The target is ferrous iron transport protein A from Cellvibrionales.

Target sequence: MPDTAESTDGPMTLRKLHQGRSGVVSHLTSELSEALATRLTDLGFRVGQRVHCIQQPGFGAPRVYRVNGSTYSLDNQLAEQVVLIDDSTS

Starting nanobody, numbered sequentially along its chain: QVKLEESGGGLVQAGGSLRLSCAASGRTDDITISGWFRQTPGKERELVAAIKVRDGKTHYADSVKGRFTISRDNAKSTVYLQMNSLKPEDTAVYYCAAFLRGSEGFYWGPGTQVTVSS

Predicted structure:
Amino acid sequence: MPDTAESTDGPMTLRKLHQGRSGVVSHLTSELSEALATRLTDLGFRVGQRVHCIQQPGFGAPRVYRVNGSTYSLDNQLAEQVVLIDDSTS
Amino acid sequence: QVKLEESGGGLVQAGGSLRLSCAASGRTDDITISGWFRQTPGKERELVAAIKVRDGKTHYADSVKGRFTISRDNAKSTVYLQMNSLKPEDTAVYYCAAFLRGSEGFYWGPGTQVTVSS
Repeated sequence: MPDTAESTDGPMTLRKLHQGRSGVVSHLTSELSEALATRLTDLGFRVGQRVHCIQQPGFGAPRVYRVNGSTYSLDNQLAEQVVLIDDSTS
Repeated sequence: QVKLEESGGGLVQAGGSLRLSCAASGRTDDITISGWFRQTPGKERELVAAIKVRDGKTHYADSVKGRFTISRDNAKSTVYLQMNSLKPEDTAVYYCAAFLRGSEGFYWGPGTQVTVSS
């Protein structure tokens, strides 16, 4: 639950999305190069698109996401750059 | 499905205010997120603000935080965007958007032009 006194530790991102849940993409952060942002957008990580977290392997392994029927592994650094409006169950 | 109609756009001086409205009809009971996006020529549509229907939680683009406020009248299925302290860079076509339960993407209105003169 977010707090209006800014006690929240930052925006909701794919990195914070738990296995079995989905979220709707808000934007990609400016930390991404234009080339990386274009590539992620082409894969389906684009404004307004629902993305599902399929697997959350332990010990730093890349997380697995489904978007538009396709599945992709994103390392945690990339997943942190995909900001979500919020999360929900699928 | 769902039909969205925006109103309230127009021309305003920098520093001024506008209030956008969006009426939804059709499958309004299935709406889970209401929001506003904007687009300038040559750029992709960007999220401005969103509100979750169930709990009222809001989400804003960093560029509009503190200046814009999204709200929703659940009884009328109407969403509003109060835009204060407008800047020329806020000039865009503003789209009302609704995310329906079970969908993979937003449904969009036709858009309303907002022009902020310097």

However plausible they seem, the structures and binding effects described here are computed predictions, not measurements.

Q: The starting design is the first template, the best design so far, on which substitutions are made. Its K52, in CDR2, rests against target D86, and its F106, in CDR3, against target V24, G48 and I85. How does the K52S, F106L mutant fare?

A: It is disfavored by the calculation, and the template stays. No reliable pose emerges. Both side chains shrink, so lost packing is a plausible cause, but either substitution could be responsible.

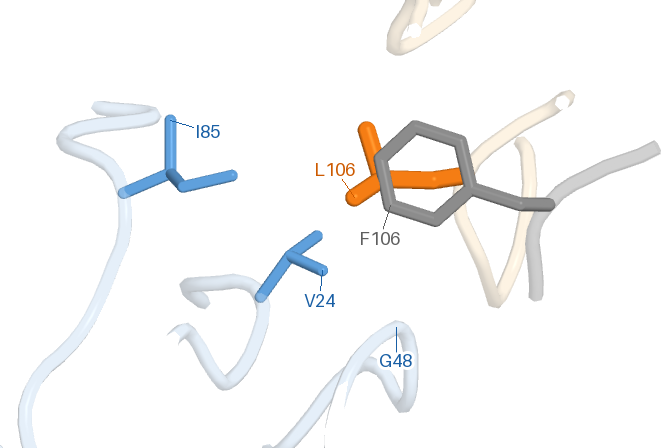
F106L beside target V24, G48 and I85, with the old side chain gray, the new one orange and target residues blue. The close-ups each come from a single predicted structure, whose polar contacts are dashed; the text goes by what most predictions agree on, which may be fewer bonds.

Q: In CDR3, F99 lies against target V24 and R50, while F106 covers target V24, G48 and I85. What follows from F99L with F106N?

A: The mutant is a far poorer predicted binder and cannot be placed with confidence. Polar asparagine probably suits the valine and isoleucine surface badly, although this pair does not separate the two effects.

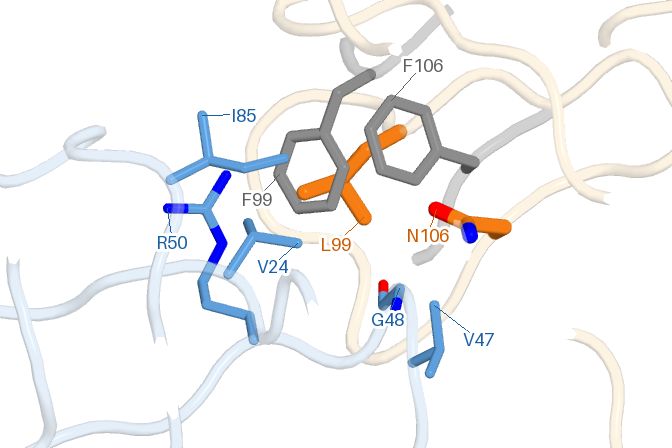
F99L and F106N with target V24, V47, G48, R50 and I85.

Q: T32 in CDR1 has no steady target contact, and S103 in CDR3 hydrogen-bonds through its backbone to target R50. What do T32I and S103A do?

A: The calculation favors them, and both enter the template. I32 grazes target S90, and A103 keeps the backbone bond, which needs no serine hydroxyl. These small contact changes do not explain the gain or show which substitution supplies it.

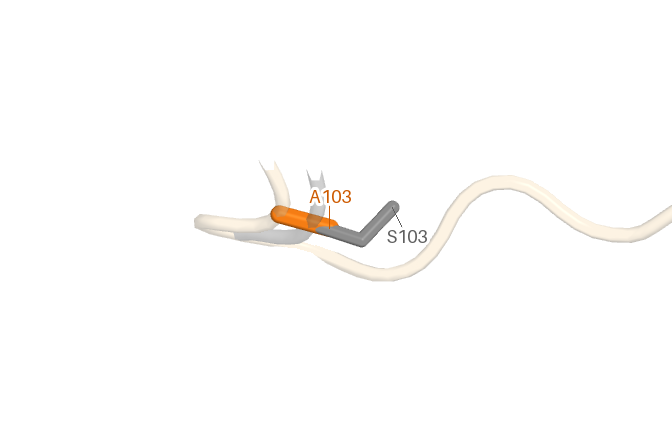
S103A, with no target residue near enough to draw.

Q: In CDR2, K52 now forms a salt bridge with target D86. H59 hydrogen-bonds to target S26 and packs against target S26 and I85. How does K52R with H59M compare?

A: This mutant is strongly disfavored and has no dependable pose. Arginine keeps the charge but changes its reach and shape, while methionine gives up histidine's hydrogen-bonding ring. Either might unsettle this side of the interface.

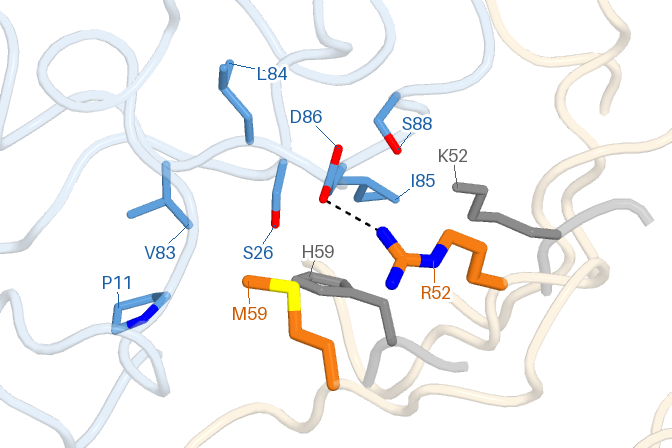
K52R and H59M near target S26, I85, D86 and S88.

Q: Within CDR3, F99 packs against target V24 and R50, and G102 just brushes that arginine. What is the effect of F99I with G102Q?

A: A much poorer predicted binder results, with no trustworthy pose. Isoleucine branches close to the backbone and may fit poorly, or glutamine may restrict a loop shape that glycine allows.

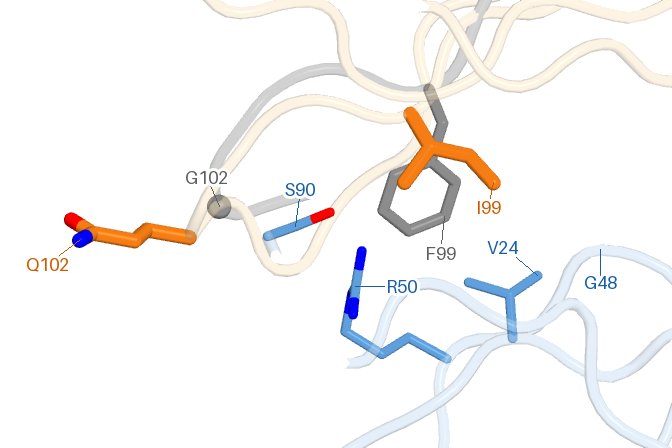
F99I and G102Q with target V24, G48, R50 and S90.

Q: Two CDR3 glycines make only glancing contact, G102 with target R50 and G105 with target G48. What happens with G102D and G105A?

A: The mutant is a better predicted binder and becomes the template. D102 still only brushes target R50, with no salt bridge, and A105 lightly meets target G48 and Q49. New hydrogen bonds appear nearby, from the binder's R101 backbone to target R50 and between the backbones of binder F106 and target G48. Replacing flexible glycines may steady the loop in a shape that supports these bonds.

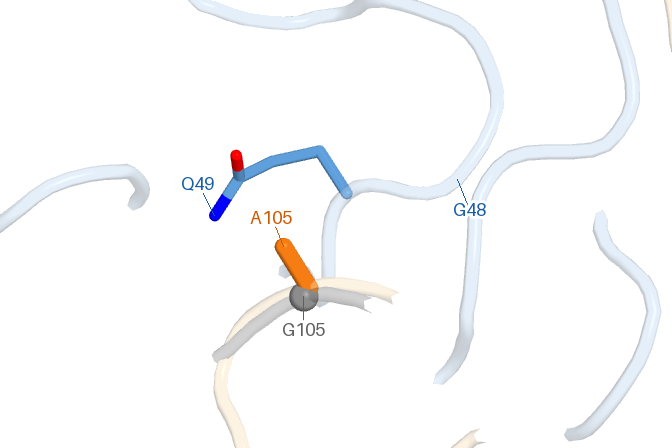
G105A beside target G48 and Q49.

Q: F99 still sits against target V24 and R50, and the A103 backbone bonds to that arginine. How do F99E and A103Y fare?

A: They are heavily disfavored by the calculation. E99 gains a salt bridge with target R50, and binder E104 gains one with target R66. However, Y103 has no steady contact, the backbone bonds of binder R101 and F106 vanish, and F106 leaves target I85. The new charge pairs apparently cannot repay the lost packing and backbone bonding.

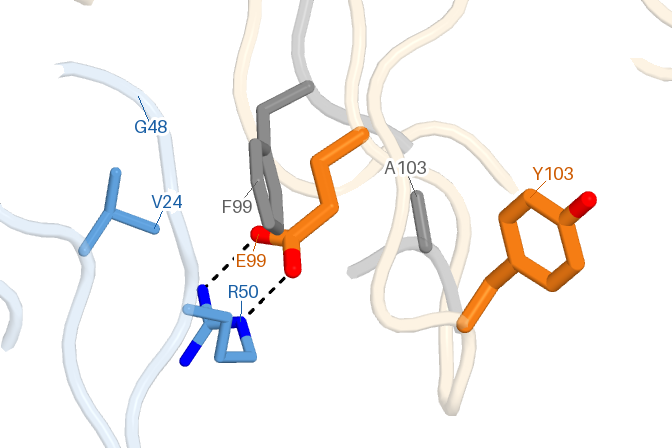
F99E and A103Y with target V24, G48 and R50.

Q: With the template's F99 on target V24 and R50, and its A103 backbone bonded to the latter, what comes of F99Y and A103Q?

A: Predicted binding is far poorer, and no convincing pose is found. The tyrosine hydroxyl may lack a partner, or glutamine may be too large for this part of the loop.

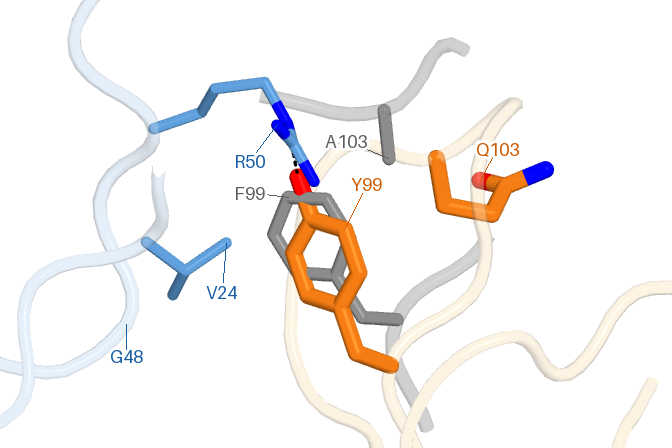
F99Y and A103Q near target V24, G48 and R50.

Q: A103 reaches target R50 through a backbone hydrogen bond. What does A103V do alone?

A: The calculation disfavors it, so alanine stays. V103 keeps the same bond, leaving the loss unexplained by contacts. Perhaps the loop prefers a small, unbranched residue here, which would also fit the tyrosine and glutamine mutants.

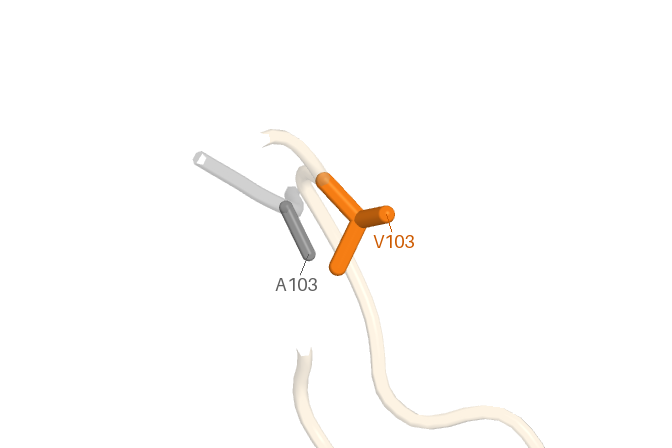
A103V, with no target residue within drawing distance.

Q: D102 grazes target R50. F106 packs against target V24, G48 and I85 and shares a backbone bond with that glycine. How does D102T with F106L compare?

A: It is a far poorer predicted binder, without a reliable pose. Both mutants carrying F106L lose ground, suggesting that leucine cannot replace the broad aromatic ring, though each also carries another substitution.

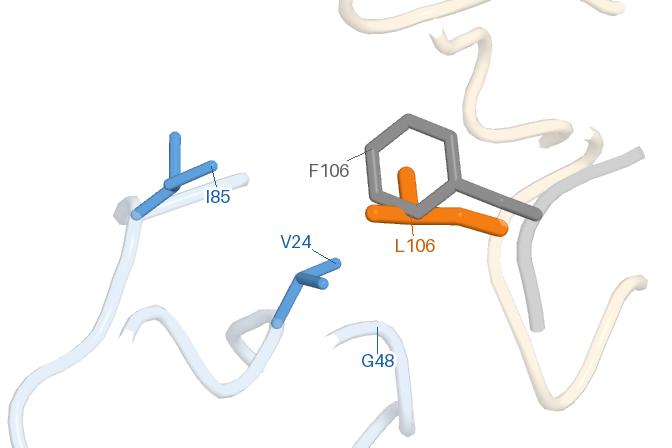
F106L against target V24, G48 and I85.

Q: F99 contacts target V24 and R50. What happens when F99L is the only substitution?

A: It is favored by the calculation and joins the template. L99 packs against target V24 alone, and the pose shifts. Binder I32 now meets target T89, binder I33 meets target D87, and binder K52 hydrogen-bonds to the backbone of target S88. In exchange, binder L47 loses its packing and H59 its hydrogen bond at target S26, and binder A50 leaves target I85.

The smaller hydrophobic side chain seems to let the nanobody settle toward the target's C-terminal tail. The result also points to F106N as the likelier problem in the earlier pairing with F99L, although the template has since changed.

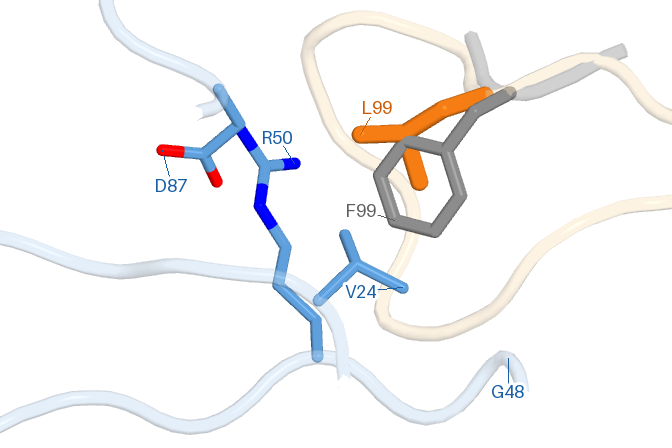
F99L with target V24, G48, R50 and D87.

Q: D102 lightly touches target R50. E104, also in CDR3, bonds through its backbone to target Q49 and R50, and both hydrogen-bonds to and packs against target H52. What do D102S and E104K do?

A: They give a poorer predicted binder. S102 still grazes target R50 and K104 keeps the backbone bonds, but the contacts with target H52 disappear. That loss may be the cause, as may the more positive loop beside a target arginine.

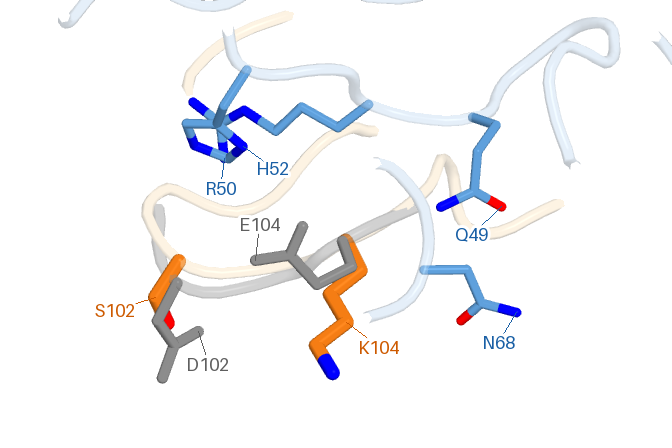
D102S and E104K near target Q49, R50, H52 and N68.

Q: E104 engages target Q49, R50 and H52, while F106 engages target V24, G48 and I85. How does the E104N, F106N mutant fare?

A: The calculation strongly disfavors it and yields no dependable pose. Asparagine may be too short at 104 to reach target H52, and too small and polar at 106 to cover the hydrophobic patch.

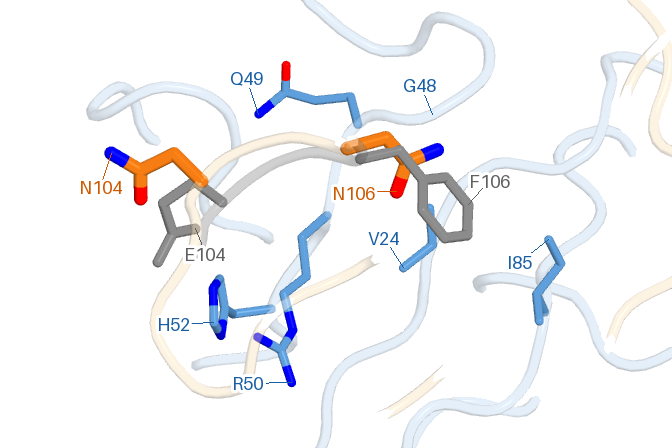
E104N and F106N laid onto the template's pose, with target V24, G48, Q49, R50, H52 and I85.

Q: Neither D29 in CDR1 nor T58 in CDR2 touches the target consistently. What follows from D29S with T58L?

A: Predicted binding is essentially unchanged, and the template is kept. Neither new residue makes a steady contact, so both positions probably lie outside the working interface.

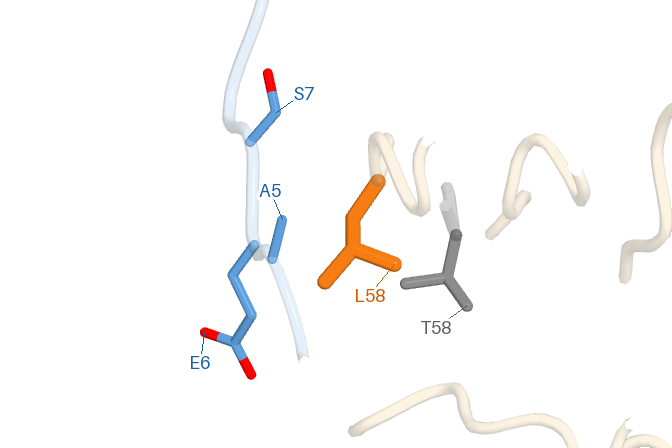
T58L with target A5, E6 and S7.

Q: What about T58L alone, again replacing a threonine with no steady target contact?

A: The calculation is about neutral, and the substitution is not carried forward. L58 finds no lasting partner. Binder framework residue W108 loses its packing against target G48, apparently at little cost.

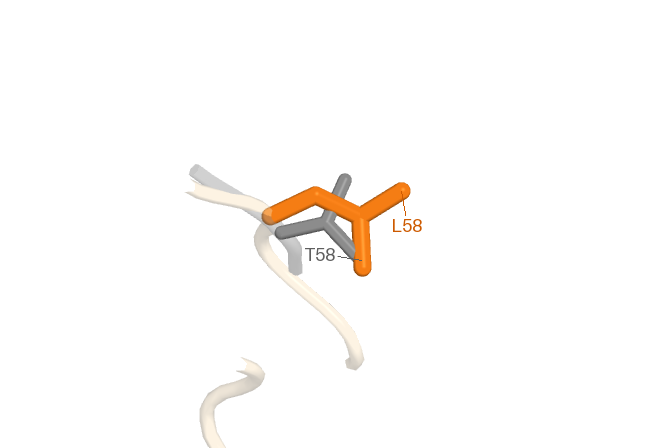
T58L, with no target residue close enough to show.

Q: A105 in CDR3 now packs against target Q49. What is the effect of A105L?

A: The mutant is a much poorer predicted binder. L105 still meets target Q49, but its neighbor F106 loses both the backbone bond to target G48 and the packing against target I85. Binder W108 also leaves target G48. The extra bulk probably pries this stretch of the loop away.

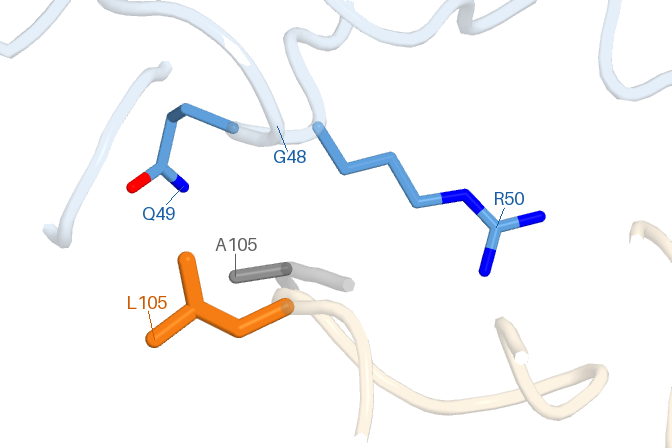
A105L beside target G48, Q49 and R50.

Q: L99 rests on target V24. How does L99W compare?

A: It is strongly disfavored by the calculation, and the nanobody cannot be placed reliably. Tryptophan is probably too large for the space, consistent with leucine being favored over phenylalanine.

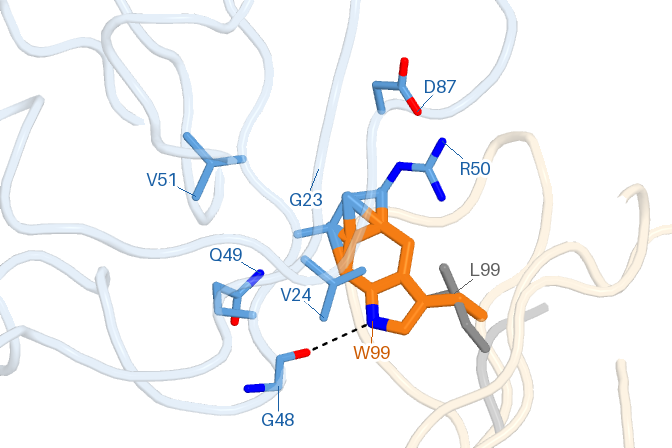
L99W among target residues including V24, G48, R50 and D87.

Q: L99 packs against target V24, and its CDR3 neighbor L100 skims target R50. What do L99S and L100H do?

A: Together they make a poorer predicted binder. S99 only brushes target V24, R50 and D87. H100 gains a backbone bond to target R50, and binder I32 and I33 gain packing against target D87 and I85, respectively. However, binder K52 loses its salt bridge to target D86 and a hydrogen bond to target S88, and binder A105 no longer packs against target Q49. These losses, with the thinner cover on target V24, probably outweigh the gains.

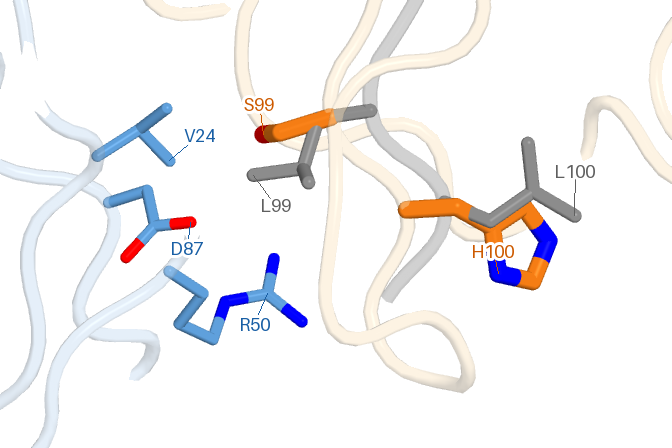
L99S and L100H with target V24, R50 and D87.

Q: R54 in CDR2 hydrogen-bonds to the backbone of target S90, and E104 bonds to target Q49, R50 and H52. What happens with R54S and E104L?

A: The pair is heavily disfavored. S54 merely grazes target S88 and T89, and L104 keeps the backbone bonds but loses target H52. Binder I32 gains packing against target D87, while binder W108 leaves target G48. Removing polar contacts at both sites is the likely cause, though their shares are unknown.

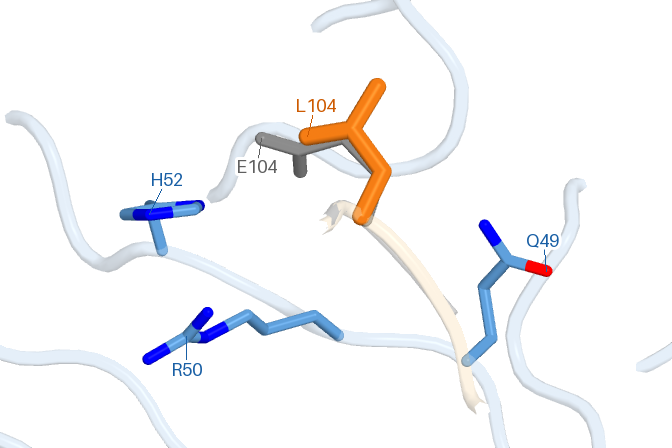
E104L beside target Q49, R50 and H52.

The best design overall carries T32I, F99L, G102D, S103A and G105A. It is a far better predicted binder than the start, and its interface is modelled with confidence.

Final sequence: QVKLEESGGGLVQAGGSLRLSCAASGRTDDIIISGWFRQTPGKERELVAAIKVRDGKTHYADSVKGRFTISRDNAKSTVYLQMNSLKPEDTAVYYCAALLRDAEAFYWGPGTQVTVSS

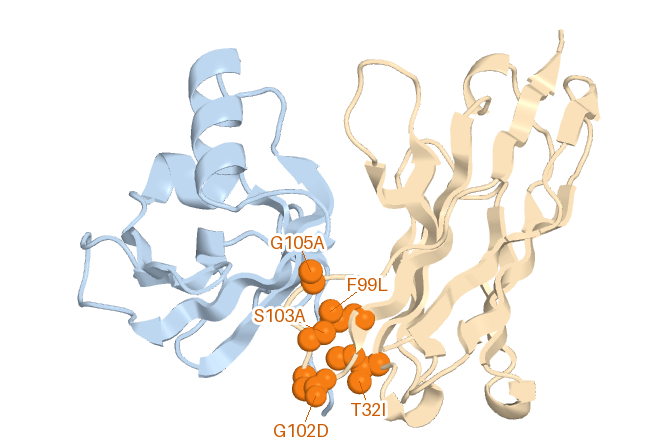
The whole final complex, with the target pale blue, the binder pale orange and side chains that differ from the start as orange spheres.

Against this target, the predictions favor a CDR3 that combines backbone hydrogen bonds with closely fitted hydrophobic packing. The backbones of binder residues 101, 103, 104 and 106 bond to the target's G48 to R50 stretch. Binder F106 covers target V24, G48 and I85, and leucine is the favored residue among those tried at 99, against target V24. Alanine suits binder positions 103 and 105, and glutamate at 104 reaches target H52. Binder K52 and R54 offer polar contacts to the target's D86 to S90 tail, where binder I32 and I33 add packing. Support for binder I32, K52, R54, D102, E104 and F106 comes from contacts and paired substitutions, so their individual worth is less certain.

The clearest things to avoid in the binder are tryptophan at 99, valine at 103 and leucine at 105, each of which adds bulk and is disfavored alone. The paired mutants also argue against polar residues at 99, against replacing E104 or F106, and against gaining salt bridges at the expense of the loop's packing and backbone bonds.